Reading a minibinder interface on riboflavin synthase

A tryptophan on a strand marks one end of a binding site on bacterial riboflavin synthase, the enzyme that completes the synthesis of vitamin B2. The site also takes in a neighbouring loop and a long helical stretch that mixes nonpolar and acidic side chains.

The target sequence: MFTGIVQGIRKISAVTDFEGGRRLRIQLEDLAKNLLQGASVAVNGVCLTAIEIEEGWAEFDIIQESLDRSNLGSLKIGDSVDIERASHFGDEVGGHHVTGHVDCTGIIREVRNTPNNRDILVSCGKEWMAYLIPKGWIAIDGISLTVIDVGDNWFSLSLIPETLEQTVLGQKEEGDNVNLEFDHTTKVIVSTVERMLPDIEKQMLLEMKN

The starting minibinder, 70 residues long: DAIQELIDDLERLIKRAEDKEIKAFLEMAYGIAVTARDNEGNPEYHEESQIAMVLLRIFKKIRKKVRRAA

Modelled complex:
Amino acid sequence: MFTGIVQGIRKISAVTDFEGGRRLRIQLEDLAKNLLQGASVAVNGVCLTAIEIEEGWAEFDIIQESLDRSNLGSLKIGDSVDIERASHFGDEVGGHHVTGHVDCTGIIREVRNTPNNRDILVSCGKEWMAYLIPKGWIAIDGISLTVIDVGDNWFSLSLIPETLEQTVLGQKEEGDNVNLEFDHTTKVIVSTVERMLPDIEKQMLLEMKN
Amino acid sequence: DAIQELIDDLERLIKRAEDKEIKAFLEMAYGIAVTARDNEGNPEYHEESQIAMVLLRIFKKIRKKVRRAA
């Protein structure tokens, strides 16, 4: 279980590609303390399992499907990633329910600094826009954020200074890819209505004709 | 008020729903919409407000589509 409250930025120290996947070594530093083999860790919002742990670092295997859906396939040695260790029930402070199952990537299209915040505009495929609502939740590279505006194939966010300091979003610029996980409750509601849509439309049409 | 319009739509649909699964969903949606309306601006009900806004957007699209077909 994740909350989208990133615990810190850490560096990739090794990348090994193999058929069907990729292995990352991440310098977790103090975040490796008491981390057990088999524990879940979100890396840029992707839930990964620690397969080997040493003092100060851990290794994670990533299956091809996760590489295809996320920015983890483009990581290189020295790159920064957002880290959140899995929380226990009842530990949540701020954020929202984040699964660590990234849906797709988006692209940062605009960055605008304001006196107090940094505003960004992110684009993604139109098929995902049904899951976005103003004031709703989204996870961006594992960071729980509130959606501000929603357009045809873009949405906007406002990032406070703490977020910029504690996450990779302080380092990212126009053209950079970000992992997107849409709100789970929103996905369930949209999917349910879509399944029932023909019956709802028929009933509403009959009511208008009467 | 837009949430009240959604509540009214759901109420009418519930009364005439023949499919048990559809009726149960509409009843759940109705309860959420009423809770969101009655607690507007209260962060303890943020999830209900989010769901109500999603439902509003969907029902506006359905209404527009039905009007063109009528």
């Amino acid at each position: 279980m994740f909350t989208g409250i990133v615990q810190g930025i850490r560096k990739i120290s090794a990348v090994t590609d193999f058929e069907g996947g990729r292995r990352l070594r991440i310098q977790l530093e103090d975040l490796a303390k008491n981390l057990l083999q088999g524990a879940s860790v979100a890396v840029n919002g992707v839930c990964l399992t620690a397969i080997e742990i040493e003092e100060g670092w851990a290794e994670f295997d990533i299956i091809q499907e996760s590489l295809d859906r996320s920015n983890l396939g483009s990581l290189k040695i020295g790159d920064s990633v957002d880290i959140e260790r899995a929380s226990h029930f009842g530990d949540e402070v701020g954020g929202h329910h984040v699964t660590g199952h990234v849906d797709c990537t988006g692209i940062i299209r605009e960055v605008r600094n304001t006196p107090n915040n940094r505003d960004i505009l992110v684009s993604c495929g139109k098929e995902w826009m049904a899951y976005l609502i103003p004031k709703g939740w989204i996870a961006i590279d594992g960071i729980s954020l509130t959606v501000i505006d929603v357009g045809d194939n873009w949405f906007s966010l406002s990032l406070i200074p703490e977020t910029l300091e504690q996450t990779v979003l302080g380092q990212k610029e126009e053209g950079d890819n970000v992992n997107l996980e849409f709100d789970h409750t929103t996905k369930v509601i949209v999917s349910t209505v879509e399944r029932m849509l023909p019956d709802i439309e028929k009933q509403m049409l009959l009511e208008m004709k009467n | 008020d837009a949430i009240q319009e959604l509540i009214d739509d759901l109420e009418r649909l519930i009364k005439r729903a023949e499919d048990k699964e559809i009726k149960a969903f509409l009843e759940m949606a109705y309860g959420i919409a009423v809770t969101a309306r009655d607690n507007e601006g209260n962060p303890e009900y943020h999830e209900e407000s989010q769901i109500a806004m999603v439902l509003l957007r969907i029902f506006k699209k359905i209404r527009k589509k039905v009007r063109r077909a009528a």

All structures and binding effects described here are computed, not measured.

The binder's third helix runs along the site, from the target's Trp137 and Ile133 to its Met208, while the first and second helices meet the helical stretch. Each candidate is made from the best design so far, called the baseline, and compared with it.

With valine in place of the binder's Met53, predicted binding is reduced. Either side chain reaches from the third helix to the target's Ile133, but the binder's nearby Gln50 loses its hydrogen bonds to target Asp183, Thr186 and the Trp137 backbone. The shorter, branched valine may shift how this part of the helix sits. Met53 stays.

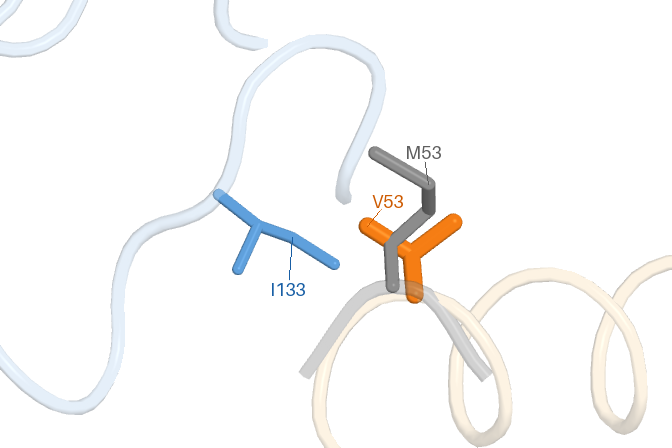
Valine (new, orange) replaces binder Met53 (old, gray) beside the target's Ile133 (blue). These views use one predicted model apiece and draw its polar contacts as dashes; the description keeps to bonds found in a majority of the models.

Serine in place of Phe25, on the binder's second helix, also reduces predicted binding. The phenylalanine ring lies against target Thr192, Val193 and Met196, a largely nonpolar patch that a small polar side chain would probably cover poorly. This candidate cannot be placed reliably on the target, so serine's contacts are unknown, and the baseline stands.

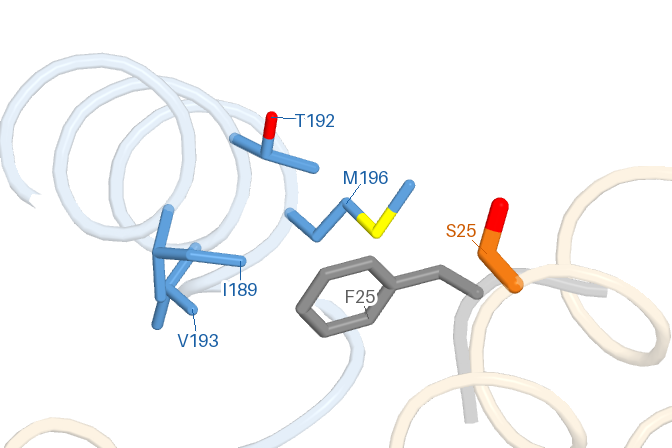
Serine in place of Phe25 is overlaid on the baseline's pose, near target Ile189, Thr192, Val193 and Met196.

Glutamine in place of the binder's Val54 reduces predicted binding sharply. Valine, on the third helix, fits against target Ile133 and Thr186. No dependable arrangement emerges for the glutamine candidate, but a longer side chain with an amide in need of hydrogen bonds plausibly suits this space badly. Valine is retained.

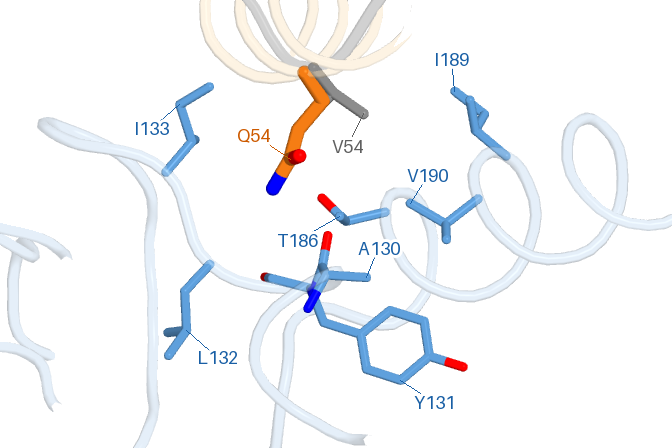
Glutamine in place of Val54 is shown with target residues including Ile133, Thr186, Ile189 and Val190.

Lysine in place of Arg67, late in the binder's third helix, leaves predicted binding essentially unchanged. Both residues rest against the target's Met208, presumably through the hydrocarbon stem that each carries below its positive charge. The baseline keeps arginine.

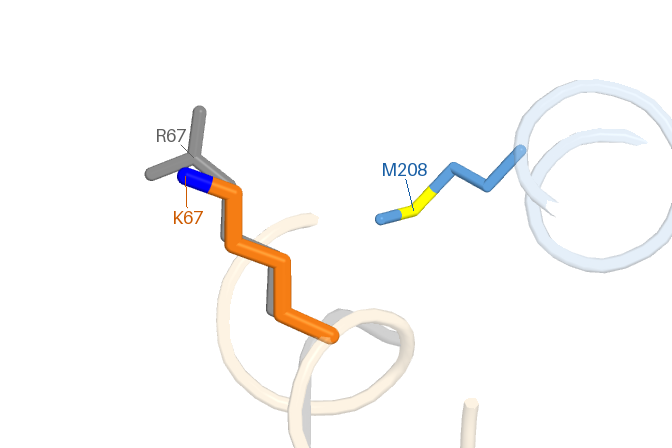
Lysine in place of Arg67 appears next to target Met208.

With valine in place of the binder's Phe25, predicted binding is improved. Valine keeps the contacts with target Thr192 and Val193, though here it falls short of Met196. On the third helix, Ile51 gains target Thr186 and Glu47 approaches the like-charged target Asp183, while Gln50 loses its bond to Asp183 and Ile58 leaves Val193. Taken with the serine result, this suggests that position 25 favors a compact nonpolar group. The candidate becomes the baseline.

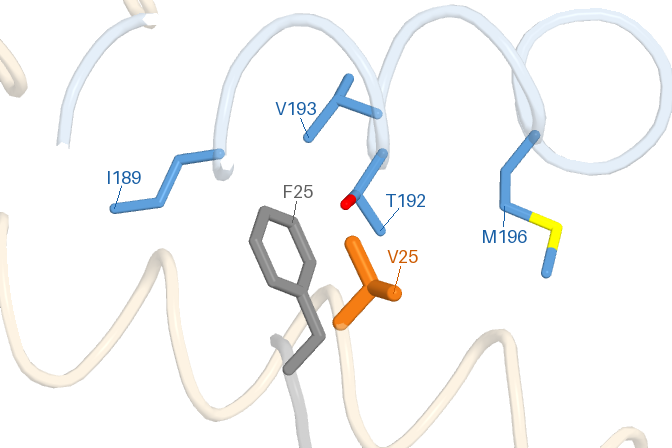
Valine in place of Phe25 is shown with target Ile189, Thr192, Val193 and Met196.

Methionine in place of the binder's Lys65 greatly reduces predicted binding. This third-helix lysine lies along the target's Glu201 and forms a salt bridge with it. Methionine has similar reach but no charge, so the missing ion pair is the likely cause, although the new complex is too uncertain to confirm it. Lys65 remains.

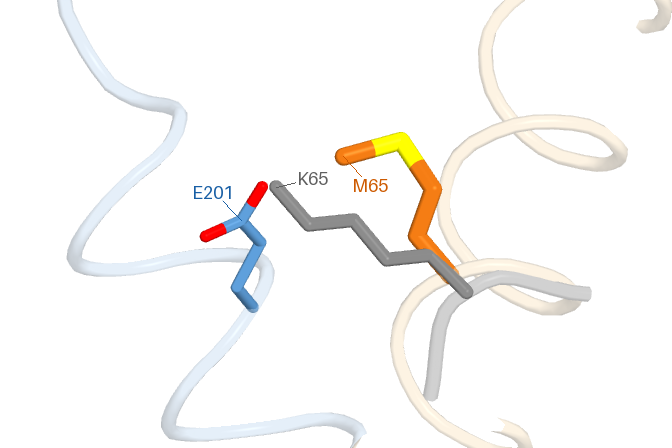
Methionine in place of Lys65 is drawn beside target Glu201.

The next candidate pairs methionine in place of Ile51 with alanine in place of Val54, and predicted binding is strongly reduced. On the baseline's third helix, Ile51 meets target Thr185, Thr186 and Ile189, and Val54 meets target Ile133 and Thr186. Two branched side chains give way to a flexible one and a very small one, which may loosen the fit. The modelled placement is unreliable, and neither mutation can be blamed alone. Both are dropped.

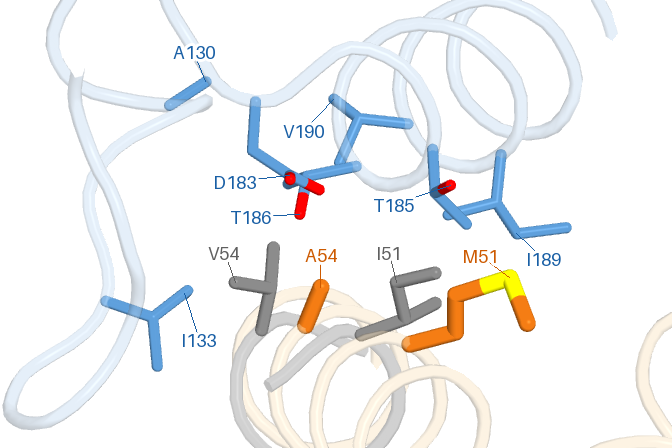
Methionine in place of Ile51 and alanine in place of Val54 appear with target residues including Ile133, Thr185, Thr186 and Ile189.

With lysine in place of the binder's Met53, predicted binding is greatly reduced. Lysine still touches the target's Ile133, as binder Gln50 now does too, but binder Arg57 no longer lies against Ile133 and Glu47 loses its packing with target Asp183. A charge beside nonpolar isoleucine is probably costly. Given the valine result as well, the position seems to prefer a long, uncharged side chain, and methionine is kept.

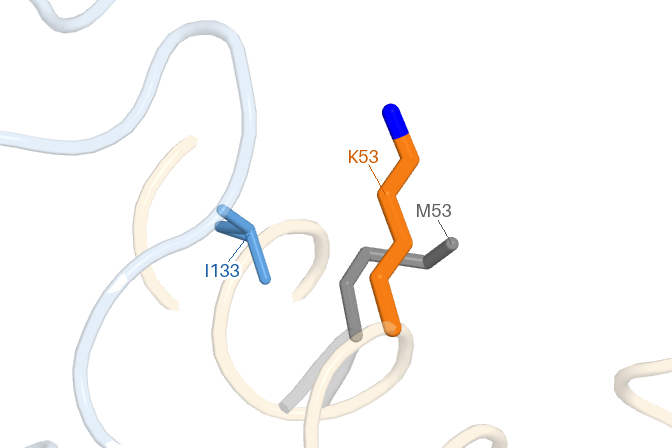
Lysine in place of Met53 is shown beside target Ile133.

Valine in place of the binder's Ile51 makes no appreciable difference to predicted binding. One carbon shorter, it holds on to target Thr186 and Ile189 but gives up Thr185. Elsewhere, binder Arg16 reaches target Gln203, and binder His46 gains a hydrogen bond to target His96. A little trimming appears tolerable here, but the mutation is not carried forward.

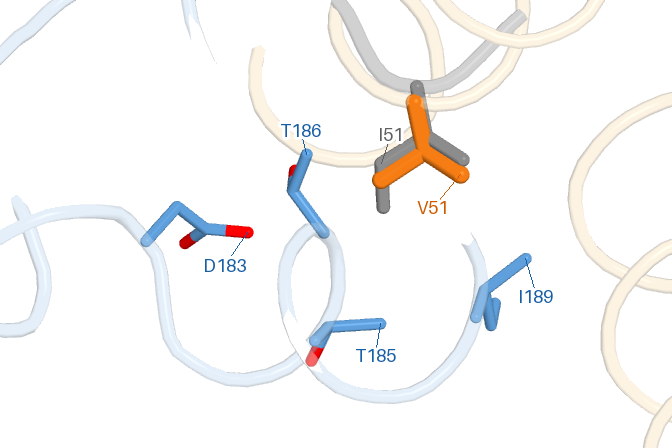
Valine in place of Ile51 is drawn with target Asp183, Thr185, Thr186 and Ile189.

With threonine in place of Ala17, in the loop after the binder's first helix, predicted binding is about the same. Alanine has no lasting contact with the target, and threonine only grazes its Met196, apparently too lightly to matter. The baseline keeps alanine.

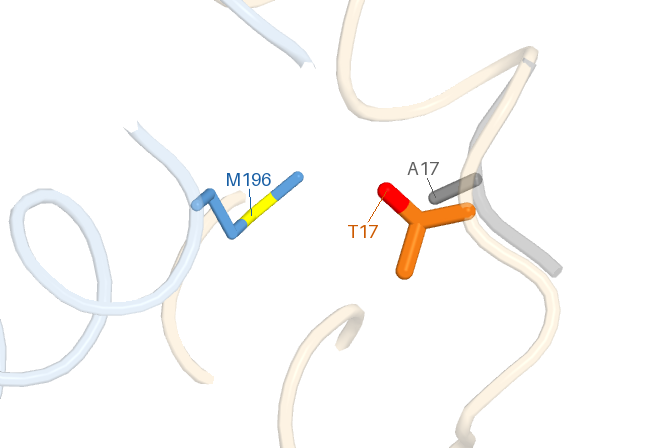
Threonine in place of Ala17 is shown near target Met196, with the old binder overlaid on the new pose.

Serine in place of the binder's Arg57 reduces predicted binding by a wide margin. From the third helix, arginine hydrogen-bonds to the backbone of target Ala130 and Leu132 and leans on Ile133, whereas serine makes no consistent contact. Backbone carbonyls are good partners for arginine's guanidinium group, and serine is probably too short to reach them. Arg57 stays.

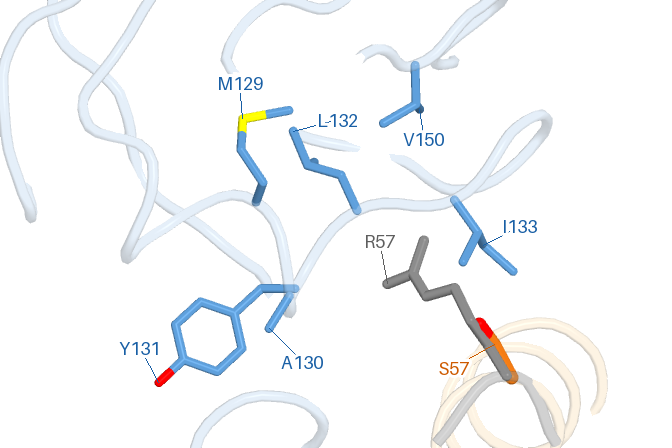
Serine in place of Arg57 appears with the target stretch from Met129 to Ile133, and with target Val150.

Leucine in place of Ile62 comes together with methionine in place of Ala70, and predicted binding is improved. On the binder's third helix, position 62 keeps target Glu201 and Met204 and exchanges Leu197 for Ile200. At the binder's tail, alanine only brushes target Leu205, while methionine settles against Leu205, Met208 and Lys209. Better nonpolar packing at either position could be responsible, and their shares cannot be separated. Both enter the baseline.

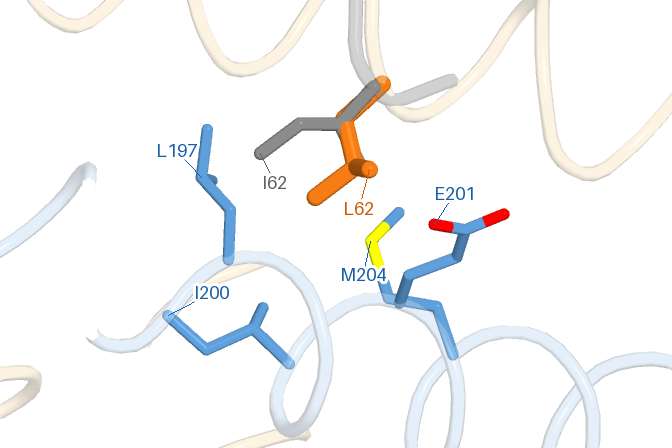
Leucine in place of Ile62 is shown among target Leu197, Ile200, Glu201 and Met204.

Leucine in place of Ile22, on the binder's second helix, improves predicted binding. In the baseline, isoleucine touches only target Asp199, while leucine also reaches Met196 and Gln203. The two are isomers, so shape is the likely explanation. Further off, binder Arg63 gains a salt bridge to target Glu207, Phe59 meets target Met204, and Arg57 bonds to the target's Met129 backbone, though Ile58 loses target Leu197. Leu22 is carried forward.

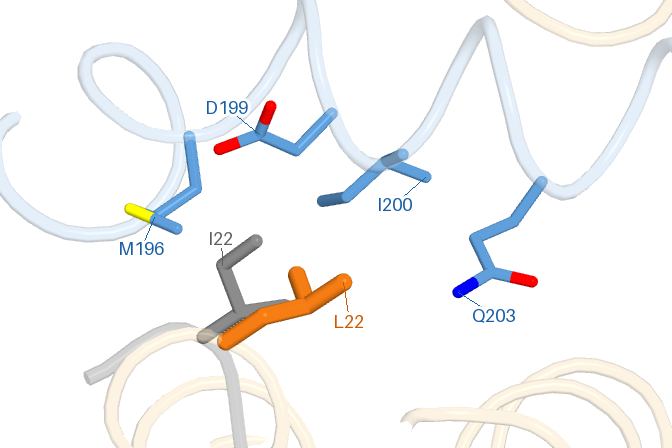
Leucine in place of Ile22 is drawn with target Met196, Asp199, Ile200 and Gln203.

With alanine in place of the binder's Val66, predicted binding is reduced. Valine, near the end of the third helix, nestles among target Glu201, Met204, Leu205 and Met208, and alanine retains only Leu205. Binder Leu62 picks up target Leu197, while Arg57 loses its bond to target Met129. Removing two methyl groups probably leaves this patch underfilled, and valine stays.

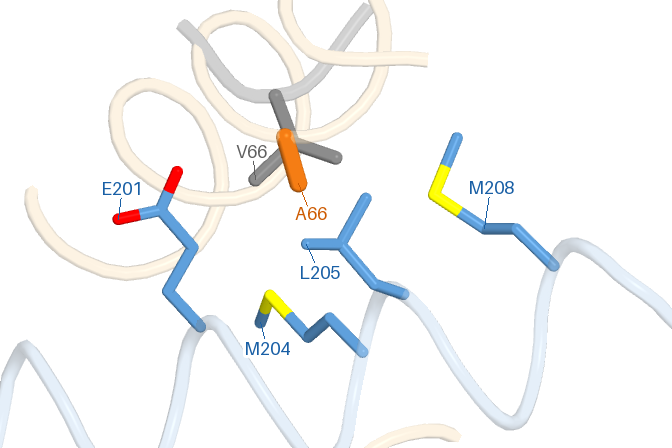
Alanine in place of Val66 appears with target Glu201, Met204, Leu205 and Met208.

Tryptophan in place of Ser49, on the binder's third helix, improves predicted binding. Serine makes no regular contact, but the large indole reaches the target's Lys135, whose long hydrocarbon stem can suit an aromatic face. That gain seems to outweigh the contacts that binder Leu55, Ile58 and Val66 lose with target Ile189, Val190 and Glu201, respectively. Trp49 joins the baseline.

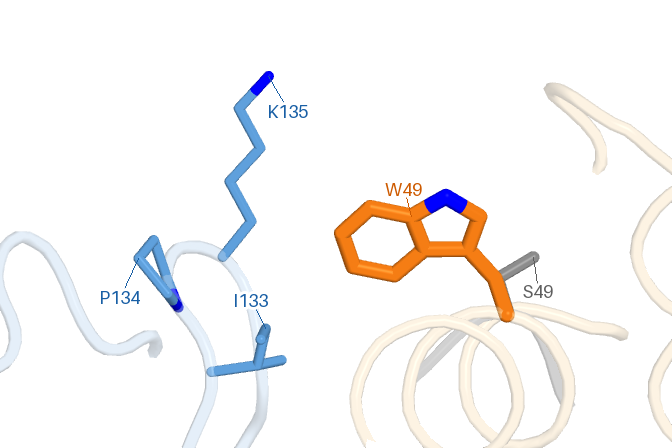
Tryptophan in place of Ser49 is shown beside target Ile133, Pro134 and Lys135.

Valine in place of Glu21, on the binder's second helix, leaves predicted binding effectively unchanged. Both side chains touch the target's Met196, which suggests that this contact depends little on charge. Glutamate is retained.

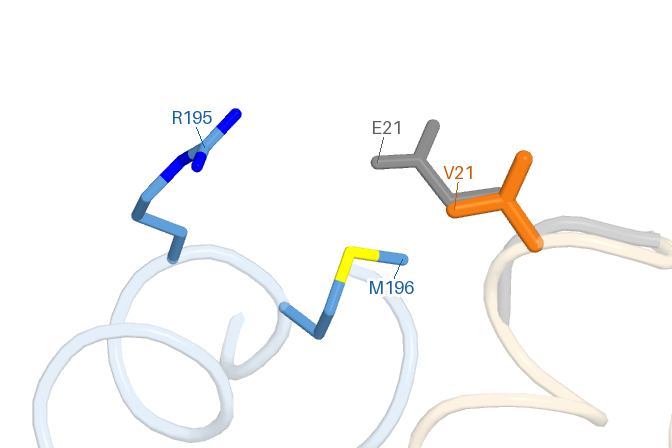
Valine in place of Glu21 is drawn near target Arg195 and Met196.

The best design of the series carries Leu22, Val25, Trp49, Leu62 and Met70. Its predicted binding is greatly improved over the start, and its interface is modelled with confidence.

Its sequence: DAIQELIDDLERLIKRAEDKELKAVLEMAYGIAVTARDNEGNPEYHEEWQIAMVLLRIFKKLRKKVRRAM

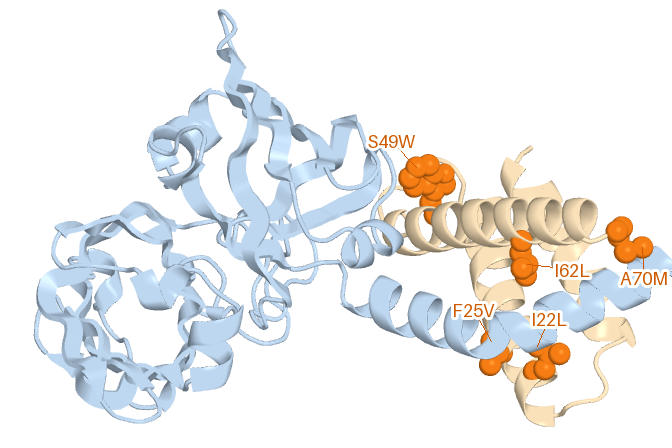
The whole final complex shows the target in pale blue and the binder in pale orange, with side chains that differ from the start as orange spheres.

The predictions favor a binder whose third helix combines well-placed charges with close nonpolar packing. They want arginine at 57 for the target's backbone at Ala130 and Leu132, and lysine at 65 for its Glu201. Around the target's Ile133 they prefer a long, uncharged methionine at 53 and a compact valine at 54, and against its Met204, Leu205 and Met208 they prefer valine at 66. Tryptophan at 49 extends the interface to target Lys135, and leucine at 62 with methionine at 70 is favored as a pair. On the second helix, the preferred side chains are aliphatic: leucine at 22 and valine at 25.

The changes to avoid, by the same predictions, are polar or charged replacements at binder positions 25, 53 and 54, shorter side chains at 53 or 66, removal of the basic residues at 57 or 65, and methionine at 51 combined with alanine at 54. Positions 17, 21 and 67 accept the substitutions tried, as does 51 with valine, without a computed gain.